Side-chain requirements for an antibody against ubiquitin-related modifier 1

A surface rich in glycine gives a binder few side chains to grip, and any backbone it buries needs hydrogen-bond partners in place of water. The site on ubiquitin-related modifier 1 from Kluyveromyces lactis poses this problem, mixing glycine-containing loops and a C-terminal tail with hydrophobic and charged residues. The binder is an antibody Fv.

Target sequence: MVRVIIEFLGGLDVIVKKQRQYKVDVQLDGKDEINVGDLIQWIVDNLIEHEGDVNVFLENDSIRPGILTLINDTDWELEGEKEYVLEDGDVVSFTSTLHGG

Starting design: VH: QVELVQSGAEVKKPGESLKISCKGSGYTFTHSGVGWVRQAPGKGLEWMGIIFLHDGVIRYSPSFQGQVTISADKSISTAYLQWSSLKASDTAMYYCATDTLTEELIVYWGQGTLVTVSS VL: DIALTQPASVSGSPGQSITISCTGTSSDILSGDLVSWYQQHPGKAPKLMIYDGSNRPSGVSNRFSGSKSGNTASLTISGLQAEDEADYYCSSPVLSIQIIVFGGGTKLTVL

Computed backbone of the complex, before any changes:
Amino acid sequence: MVRVIIEFLGGLDVIVKKQRQYKVDVQLDGKDEINVGDLIQWIVDNLIEHEGDVNVFLENDSIRPGILTLINDTDWELEGEKEYVLEDGDVVSFTSTLHGG
Amino acid sequence: QVELVQSGAEVKKPGESLKISCKGSGYTFTHSGVGWVRQAPGKGLEWMGIIFLHDGVIRYSPSFQGQVTISADKSISTAYLQWSSLKASDTAMYYCATDTLTEELIVYWGQGTLVTVSS
Amino acid sequence: DIALTQPASVSGSPGQSITISCTGTSSDILSGDLVSWYQQHPGKAPKLMIYDGSNRPSGVSNRFSGSKSGNTASLTISGLQAEDEADYYCSSPVLSIQIIVFGGGTKLTVL
């Protein structure tokens, strides 16, 4: 089990019950460590309310292009993306960069 | 403060190429998308497409797919809109726009680039 | 098929309130409260007046308000003033296909 803060920004909160921030305890059966890939699946299973909205968040089994993923304000690309092992108090934000023009 | 500064007005002939620019400042350029909007004389706003700066992915409106090229140079915080062969119907004002992903989802617009294509 | 429909023009007298509608052609647009409203005076870039359906940026008069019911978003301008005479556009992202759609625009005349 790991305690994390999840943020949905850039209007992305509309797919997760219009709530921008979630403070959650993430636990998956048979796993001692929870990585960002596990968190993404947990979000799909627990926070995305409508099945049709999954394709707003994911594409080809990863975060959809145009969604900026930060781990503690650092681009997840620098932290190992889905393989980053979460620690208590980590902040993971998903921001749609599609708006404005 | 956030600013988008576009390149100057252009007067071109049909068949010529053109690349116009939009330089961003006052925010983290790579954490945004830069969109392009066309406005033909006396007409409404038309969304053309966007480049997502963090991953380099480009999305076009179906109406503009294959008609223009969107690109960016992250090292100088600049996005581009490009035509390989201008048509008279490309005569329009072209705006770039972005959201700085701050607490307010404020959209900032460039001043516009007037492109005139005539023979 | 995805569009935002606005009336071509609306008019009102100084001091009155007017409402500009913006109706989505399907549930794929305006499904969230992500509507923006822009004011454009002749020769100027558009100015953001409302974002996320009802929020005003700092510096925008509280005479401007936004709302949404079903597939229709509305911009209401109270206490009309001469400087409100402009073109008004709604816009919304379509997150499912990652595009932005603008309405056709509404010319507001203050009589």

All structures and binding changes described here are computed, and none is measured in the laboratory. Numbering runs sequentially along each chain and follows no antibody scheme. Binder residues are marked heavy or light, and unmarked residues belong to the target. Each candidate is made from the best design so far and compared with it, and its swaps are carried forward only where stated.

1. If heavy Leu101 to Phe and light Leu34 to Ser are introduced, predicted binding stays about the same. The phenyl ring keeps the contact with Thr95 and adds Thr97 and His99, while the serine gives up Val14 and only grazes Gly11. The gain on one chain may offset the loss on the other.

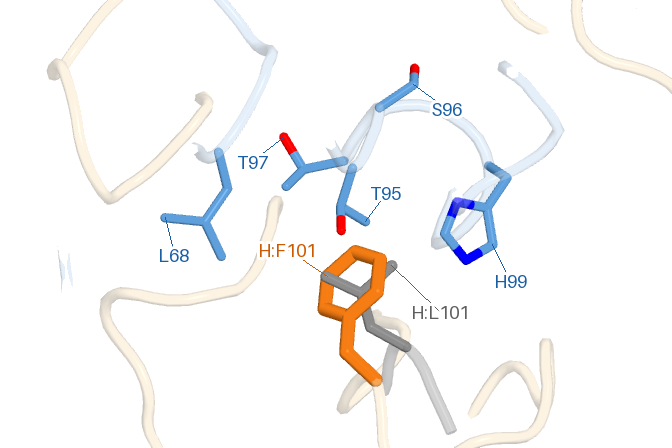
Heavy Leu101 to Phe near Thr95, Thr97 and His99, with the old side chain gray, the new one orange and target residues blue. Each close-up shows one of several predicted models, with close polar atoms joined by dashes; the text goes by what most predictions agree on, which may be fewer bonds.

2. As a result of heavy Leu105 to Tyr, light Val94 to Thr and light Ile100 to Val, predicted affinity falls. The tyrosine hydrogen-bonds to the Gly10 backbone, but both light positions lose touch with Leu98 and the pose shifts. A local gain apparently fails to repay the disturbance around the tail.

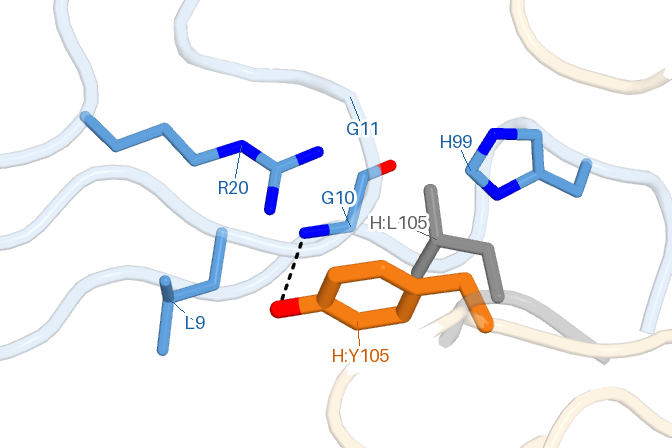
Heavy Leu105 to Tyr near Leu9, Gly10 and His99.

3. Heavy Phe52 to Ile with light Gln98 to Gly is probably a neutral change in the model. The ring had spanned Pro65, Gly66, Thr97 and Leu98, whereas isoleucine meets only Gly66, and glycine forfeits a hydrogen bond to the Pro65 backbone. New bonds from heavy His54 to the backbone of Gly66 and Leu68 may compensate.

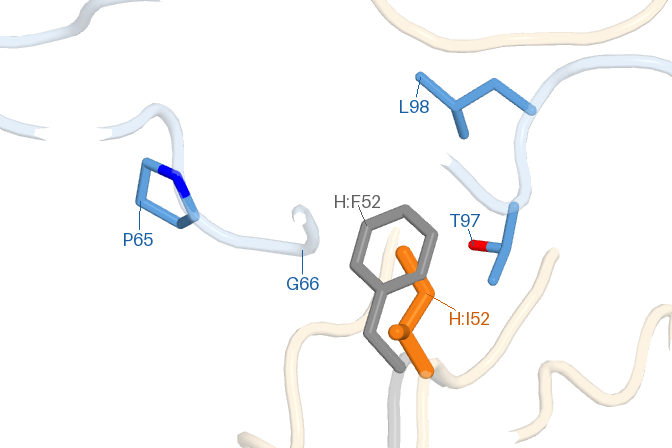
Heavy Phe52 to Ile near Pro65, Gly66, Thr97 and Leu98.

4. If heavy Phe52 to Ser, heavy His54 to Ile and light Gln98 to Asp are combined, binding is predicted to weaken greatly. The original residues together cover Arg64 through Leu68 and supply hydrogen bonds to that stretch of backbone. The model cannot place this candidate reliably, so its contacts offer no explanation.

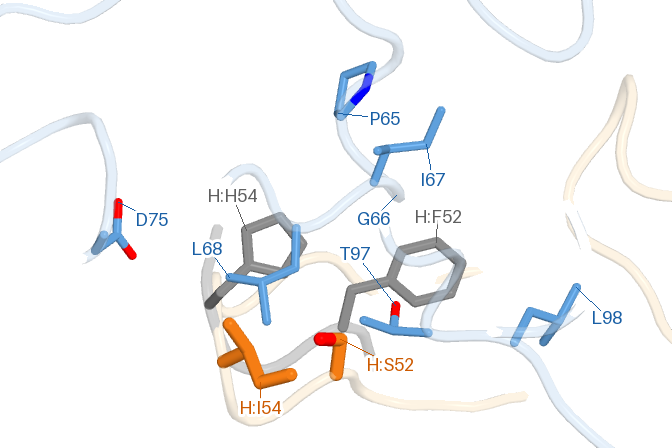
Heavy His54 to Ile and heavy Phe52 to Ser, shown with Pro65, Gly66, Ile67 and Leu68.

5. As a result of heavy Gly35 to Gln, heavy Asp99 to Tyr and light Gln98 to Leu, computed affinity drops sharply. The tyrosine bonds to the backbone from Thr97 to His99, but leucine cannot keep the hydrogen bond to Pro65. The two enlarged heavy side chains may also crowd the tail, although no swap is isolated.

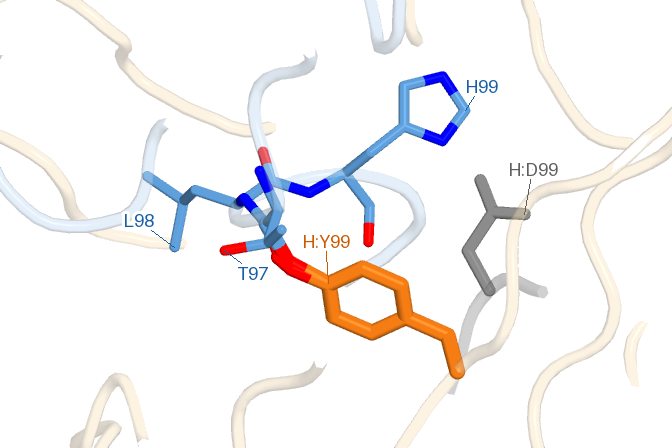
Heavy Asp99 to Tyr beside Thr97, Leu98 and His99.

6. Heavy His31 to Arg with heavy Phe52 to Met gives a better predicted binder, and both swaps are carried forward. Arginine still lies against Leu68 and Leu70 and also reaches the Asp73 backbone, as suits a long aliphatic stem ending in hydrogen-bond donors. Methionine retains only Gly66 of the ring's partners, and heavy Arg59 loses its salt bridge to Glu59. The contacts suggest a role for the new arginine, but the credit belongs to the pair.

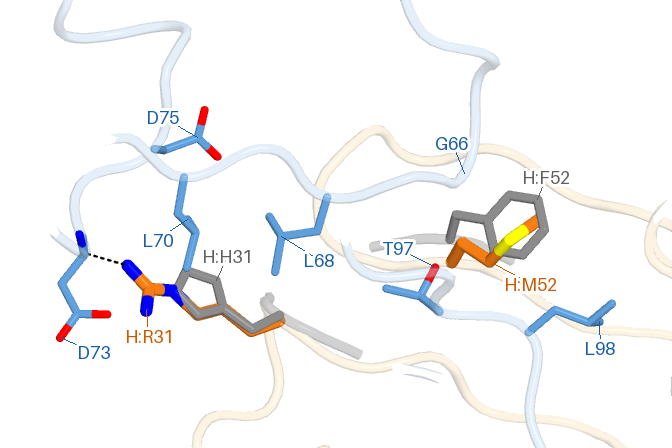
Heavy His31 to Arg and heavy Phe52 to Met near Gly66, Leu68, Leu70 and Asp73.

7. If heavy His54 to Gln and light Ser96 to Trp are introduced, modelled binding weakens. Glutamine leaves Gly66 and Ile67 for Glu77 and the Thr69 backbone, which may loosen the hold on that loop. Tryptophan merely preserves a main-chain bond to Arg64, gaining nothing for its bulk.

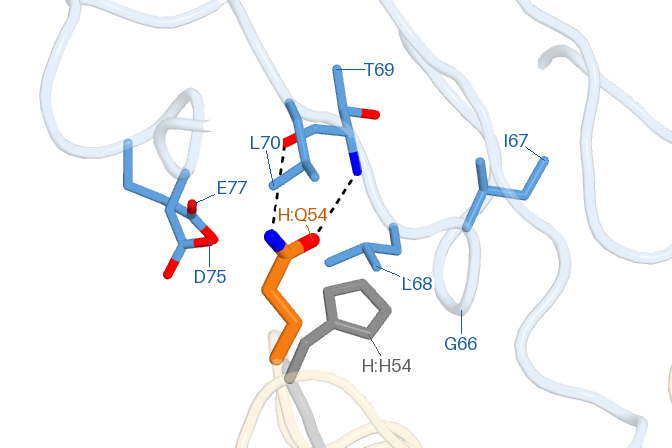
Heavy His54 to Gln near Gly66, Ile67, Thr69 and Glu77.

8. With heavy His54 to Tyr and light Gln98 to Gly, predicted affinity declines. Tyrosine covers the same residues as histidine but bonds to the backbone at Gly66 instead of Ile67. Glycine loses the Pro65 bond and most contact with Arg64. Since candidate 3 tolerates that glycine, the cost may depend on its neighbours.

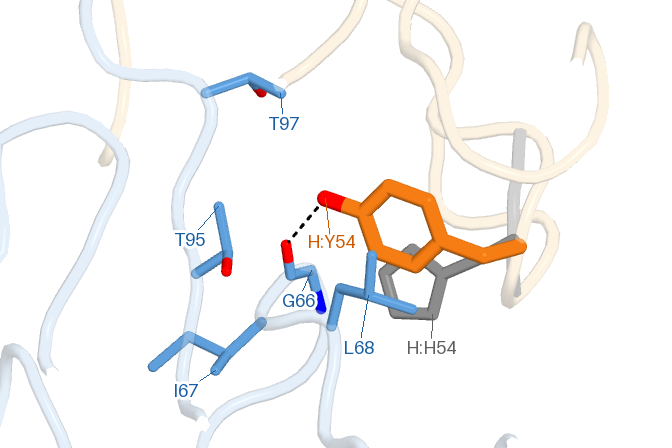
Heavy His54 to Tyr beside Gly66, Ile67 and Leu68.

9. Light Gly32 to Tyr, light Ile97 to Glu and light Ile100 to Val make a slightly better predicted binder, and all three are kept. Where glycine only brushed Val14, tyrosine rests on Val14 and Ile15 and hydrogen-bonds to Asp53. The glutamate stays marginal to Arg64, and valine holds Leu98 while releasing His99 and Gly101. The small gain cannot be assigned to one swap.

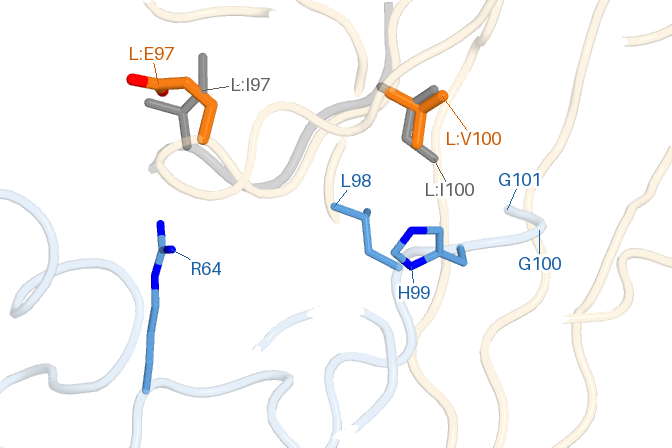
Light Ile100 to Val and light Ile97 to Glu near Arg64, Leu98, His99 and Gly101.

10. If heavy Arg31 to His and light Tyr32 to Leu are introduced, binding is expected to weaken. Histidine keeps Leu68 and Leu70 but loses the backbone bond and the salt bridge that arginine now makes with Asp73, plausibly because it is shorter and mostly uncharged. The leucine has no lasting contact, so this candidate alone cannot separate the two losses.

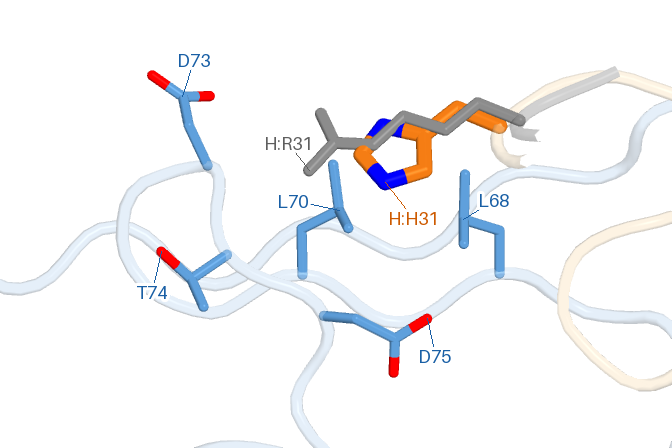
Heavy Arg31 to His near Leu68, Leu70 and Asp73.

11. As a result of heavy Asp99 to Tyr and heavy Glu103 to Gly, computed affinity falls. Tyrosine keeps the His99 contact and adds a bond to the Thr97 backbone, and the glycine main chain bonds to Arg20, yet light Pro93 parts from Leu98. As in candidate 5, a large ring here may seat the tail less well.

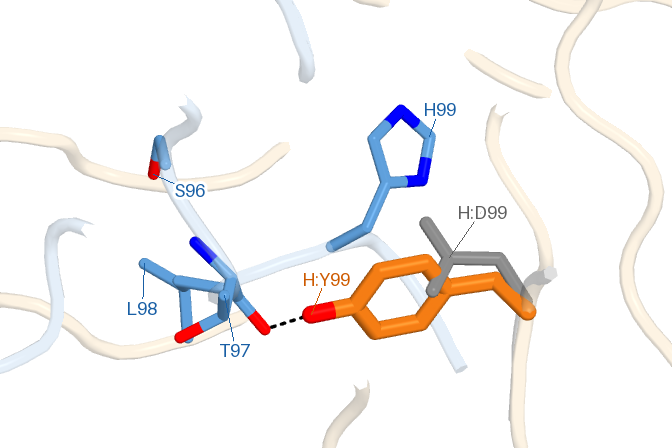
Heavy Asp99 to Tyr alongside Ser96 through His99.

12. Heavy Arg31 to Tyr with heavy Ile50 to Leu is modelled as a worse binder. Tyrosine keeps Leu68 and Leu70 but trades the charge pairing with Asp73 for a backbone bond at Asp75. The differently branched leucine loses Leu98, and the pose moves. Either loss could contribute.

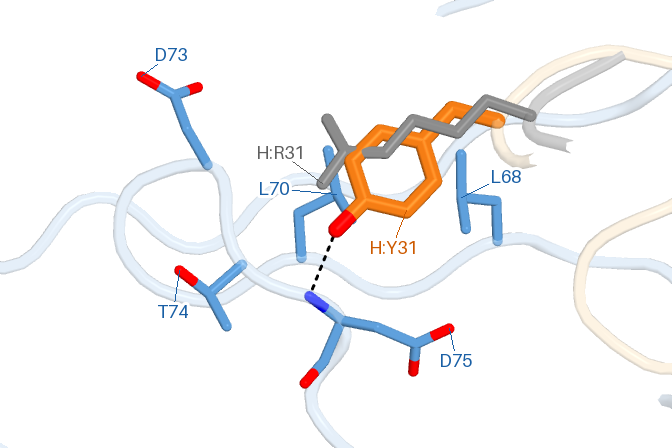
Heavy Arg31 to Tyr near Leu68, Leu70, Asp73 and Asp75.

13. If heavy Thr98 to His and light Tyr32 to Gln are introduced, predicted binding weakens. Glutamine retains Val14 but not Ile15 or Asp53, while histidine skims Gly100 from a position that had no stable contact. The histidine might disturb the base of its own loop, but the contacts do not settle the cause.

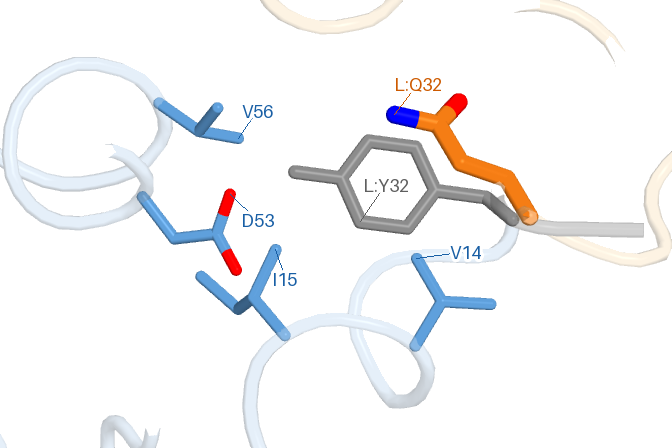
Light Tyr32 to Gln near Val14, Ile15 and Asp53.

14. As a result of heavy Leu53 to Pro and light Tyr32 to Leu, predicted affinity is gained, and this becomes the best design so far. Neither new residue touches the target steadily, so the tyrosine's contacts are dispensable here. Elsewhere, heavy Asp99 and light Tyr38 gain hydrogen bonds to the Gly100 backbone, and light Asp52 gains one to His99. Proline restricts backbone motion and may act through loop shape, though this is only an inference.

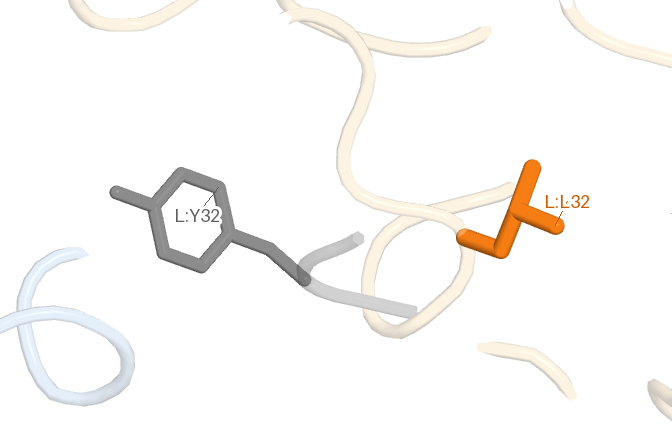
Light Tyr32 to Leu, with the old binder laid onto the new pose and no target residue near enough to draw.

15. Heavy His54 to Tyr with light Val100 to Leu is probably neutral for modelled binding. Tyrosine again moves the backbone bond from Ile67 to Gly66 and now also bonds to Thr97, while leucine meets His99 instead of Leu98. Unlike candidate 8, this one retains light Gln98, which may help it accommodate the ring.

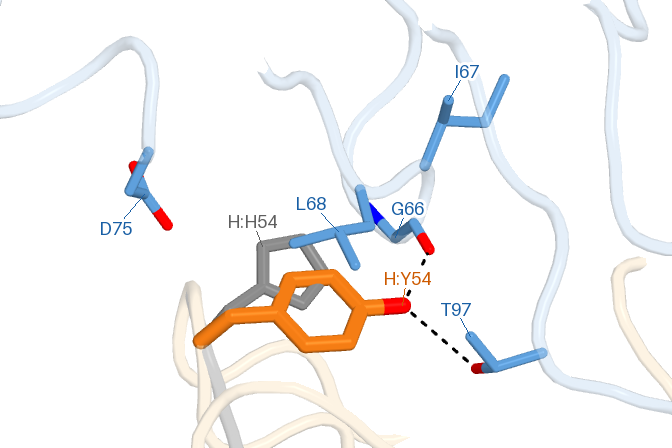
Heavy His54 to Tyr near Gly66, Ile67, Leu68 and Thr97.

16. If heavy Leu105 to Asn and light Leu34 to Thr are introduced, binding is predicted to weaken. Asparagine abandons His99 and Gly100, threonine keeps Val14 without Gly11, and the hydrogen bonds to Gly100 disappear. These more polar side chains seem to support the tail less well than the leucines.

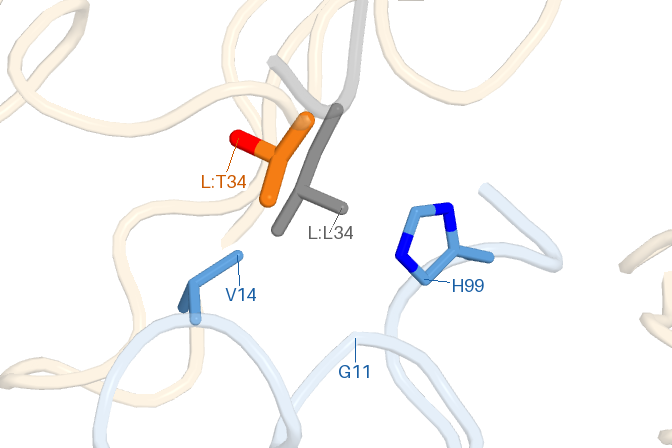
Light Leu34 to Thr near Gly11, Val14 and His99.

17. With heavy Val57 to Leu, heavy Leu101 to Tyr and heavy Leu105 to Arg, computed affinity declines. The new leucine loses Gly66, and tyrosine exchanges Leu9 for contacts that include backbone bonds to Ser96 and Leu98. Arginine leaves His99 and Gly100 for Gly10. Heavy Val107 and light Tyr38 also release Gly100, suggesting a poorer grip on the end of the tail.

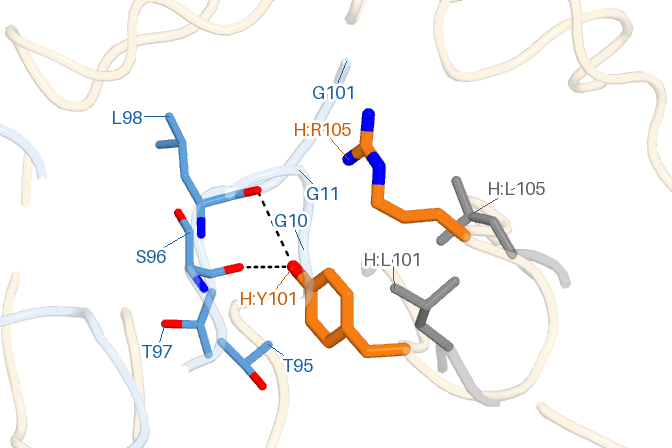
Heavy Leu101 to Tyr and heavy Leu105 to Arg near Gly10, Ser96, Thr97 and Leu98.

18. Heavy Asp99 to Ser with heavy Leu101 to Ile is predicted to be a neutral change. Serine bonds to the backbone at His99 instead of Gly100, while isoleucine loses Leu9 and makes only glancing contacts. A small polar residue appears sufficient at heavy position 99.

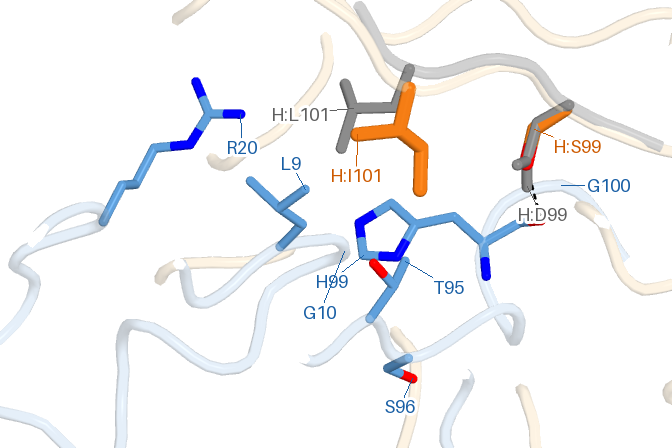
Heavy Asp99 to Ser and heavy Leu101 to Ile near Leu9, His99 and Gly100.

19. If light Asp52 to Asn and light Leu95 to Met are introduced, modelled binding weakens. Asparagine keeps the His99 bond, and methionine keeps Val56 and Arg64 while adding Leu12, so local contacts do not explain the result. The cost may be indirect, since heavy Met52 and light Gln98 lose Leu98 and light Tyr38 loses Gly100.

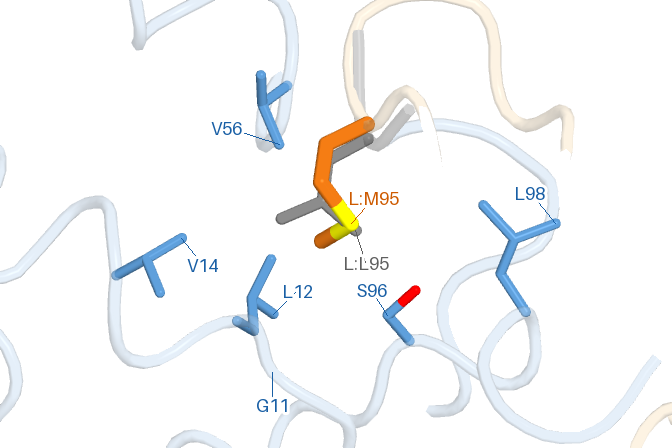
Light Leu95 to Met near Leu12, Val56 and Leu98.

The best design overall is candidate 14, which is predicted to bind far better than the start and has a confidently modelled interface. It differs from the start by heavy Arg31, heavy Met52, heavy Pro53, light Leu32, light Glu97 and light Val100.

Final design: VH: QVELVQSGAEVKKPGESLKISCKGSGYTFTRSGVGWVRQAPGKGLEWMGIIMPHDGVIRYSPSFQGQVTISADKSISTAYLQWSSLKASDTAMYYCATDTLTEELIVYWGQGTLVTVSS VL: DIALTQPASVSGSPGQSITISCTGTSSDILSLDLVSWYQQHPGKAPKLMIYDGSNRPSGVSNRFSGSKSGNTASLTISGLQAEDEADYYCSSPVLSEQIVVFGGGTKLTVL

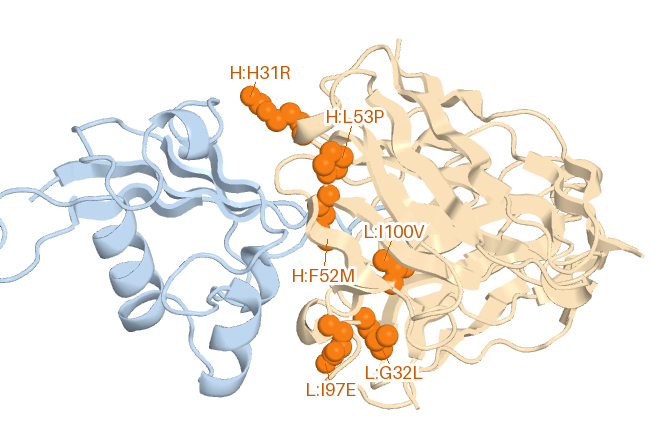
The final complex, with the target pale blue, the binder pale orange and side chains that differ from the start as orange spheres.

The predictions favor a binder that combines hydrogen bonds to exposed backbone with compact hydrophobic packing. At heavy position 31 they prefer arginine, which crosses Leu68 and Leu70 to pair with Asp73. Heavy His54, heavy Asp55 and light Gln98 supply polar partners for the backbone from Pro65 to Ile67, while light Leu34 and light Leu95 cover Val14 and Val56. Along the tail, nonpolar heavy Ile50, heavy Met52 and light Val100 surround Leu98, and heavy Leu105 lies against His99 and Gly100. Hydrogen bonds from light Tyr38, light Asp52 and a small polar residue at heavy position 99 complete that hold. Heavy Pro53 and light Leu32 are favored as a pair despite lacking steady contacts.

The predictions disfavor tyrosine at heavy position 99, histidine or tyrosine in place of heavy Arg31, tyrosine, asparagine or arginine in place of heavy Leu105, and replacing heavy His54 and light Gln98 together. Because every candidate combines swaps, these preferences remain inferences, but they repeatedly argue against adding contacts at the expense of the existing hold on the loop backbone and tail.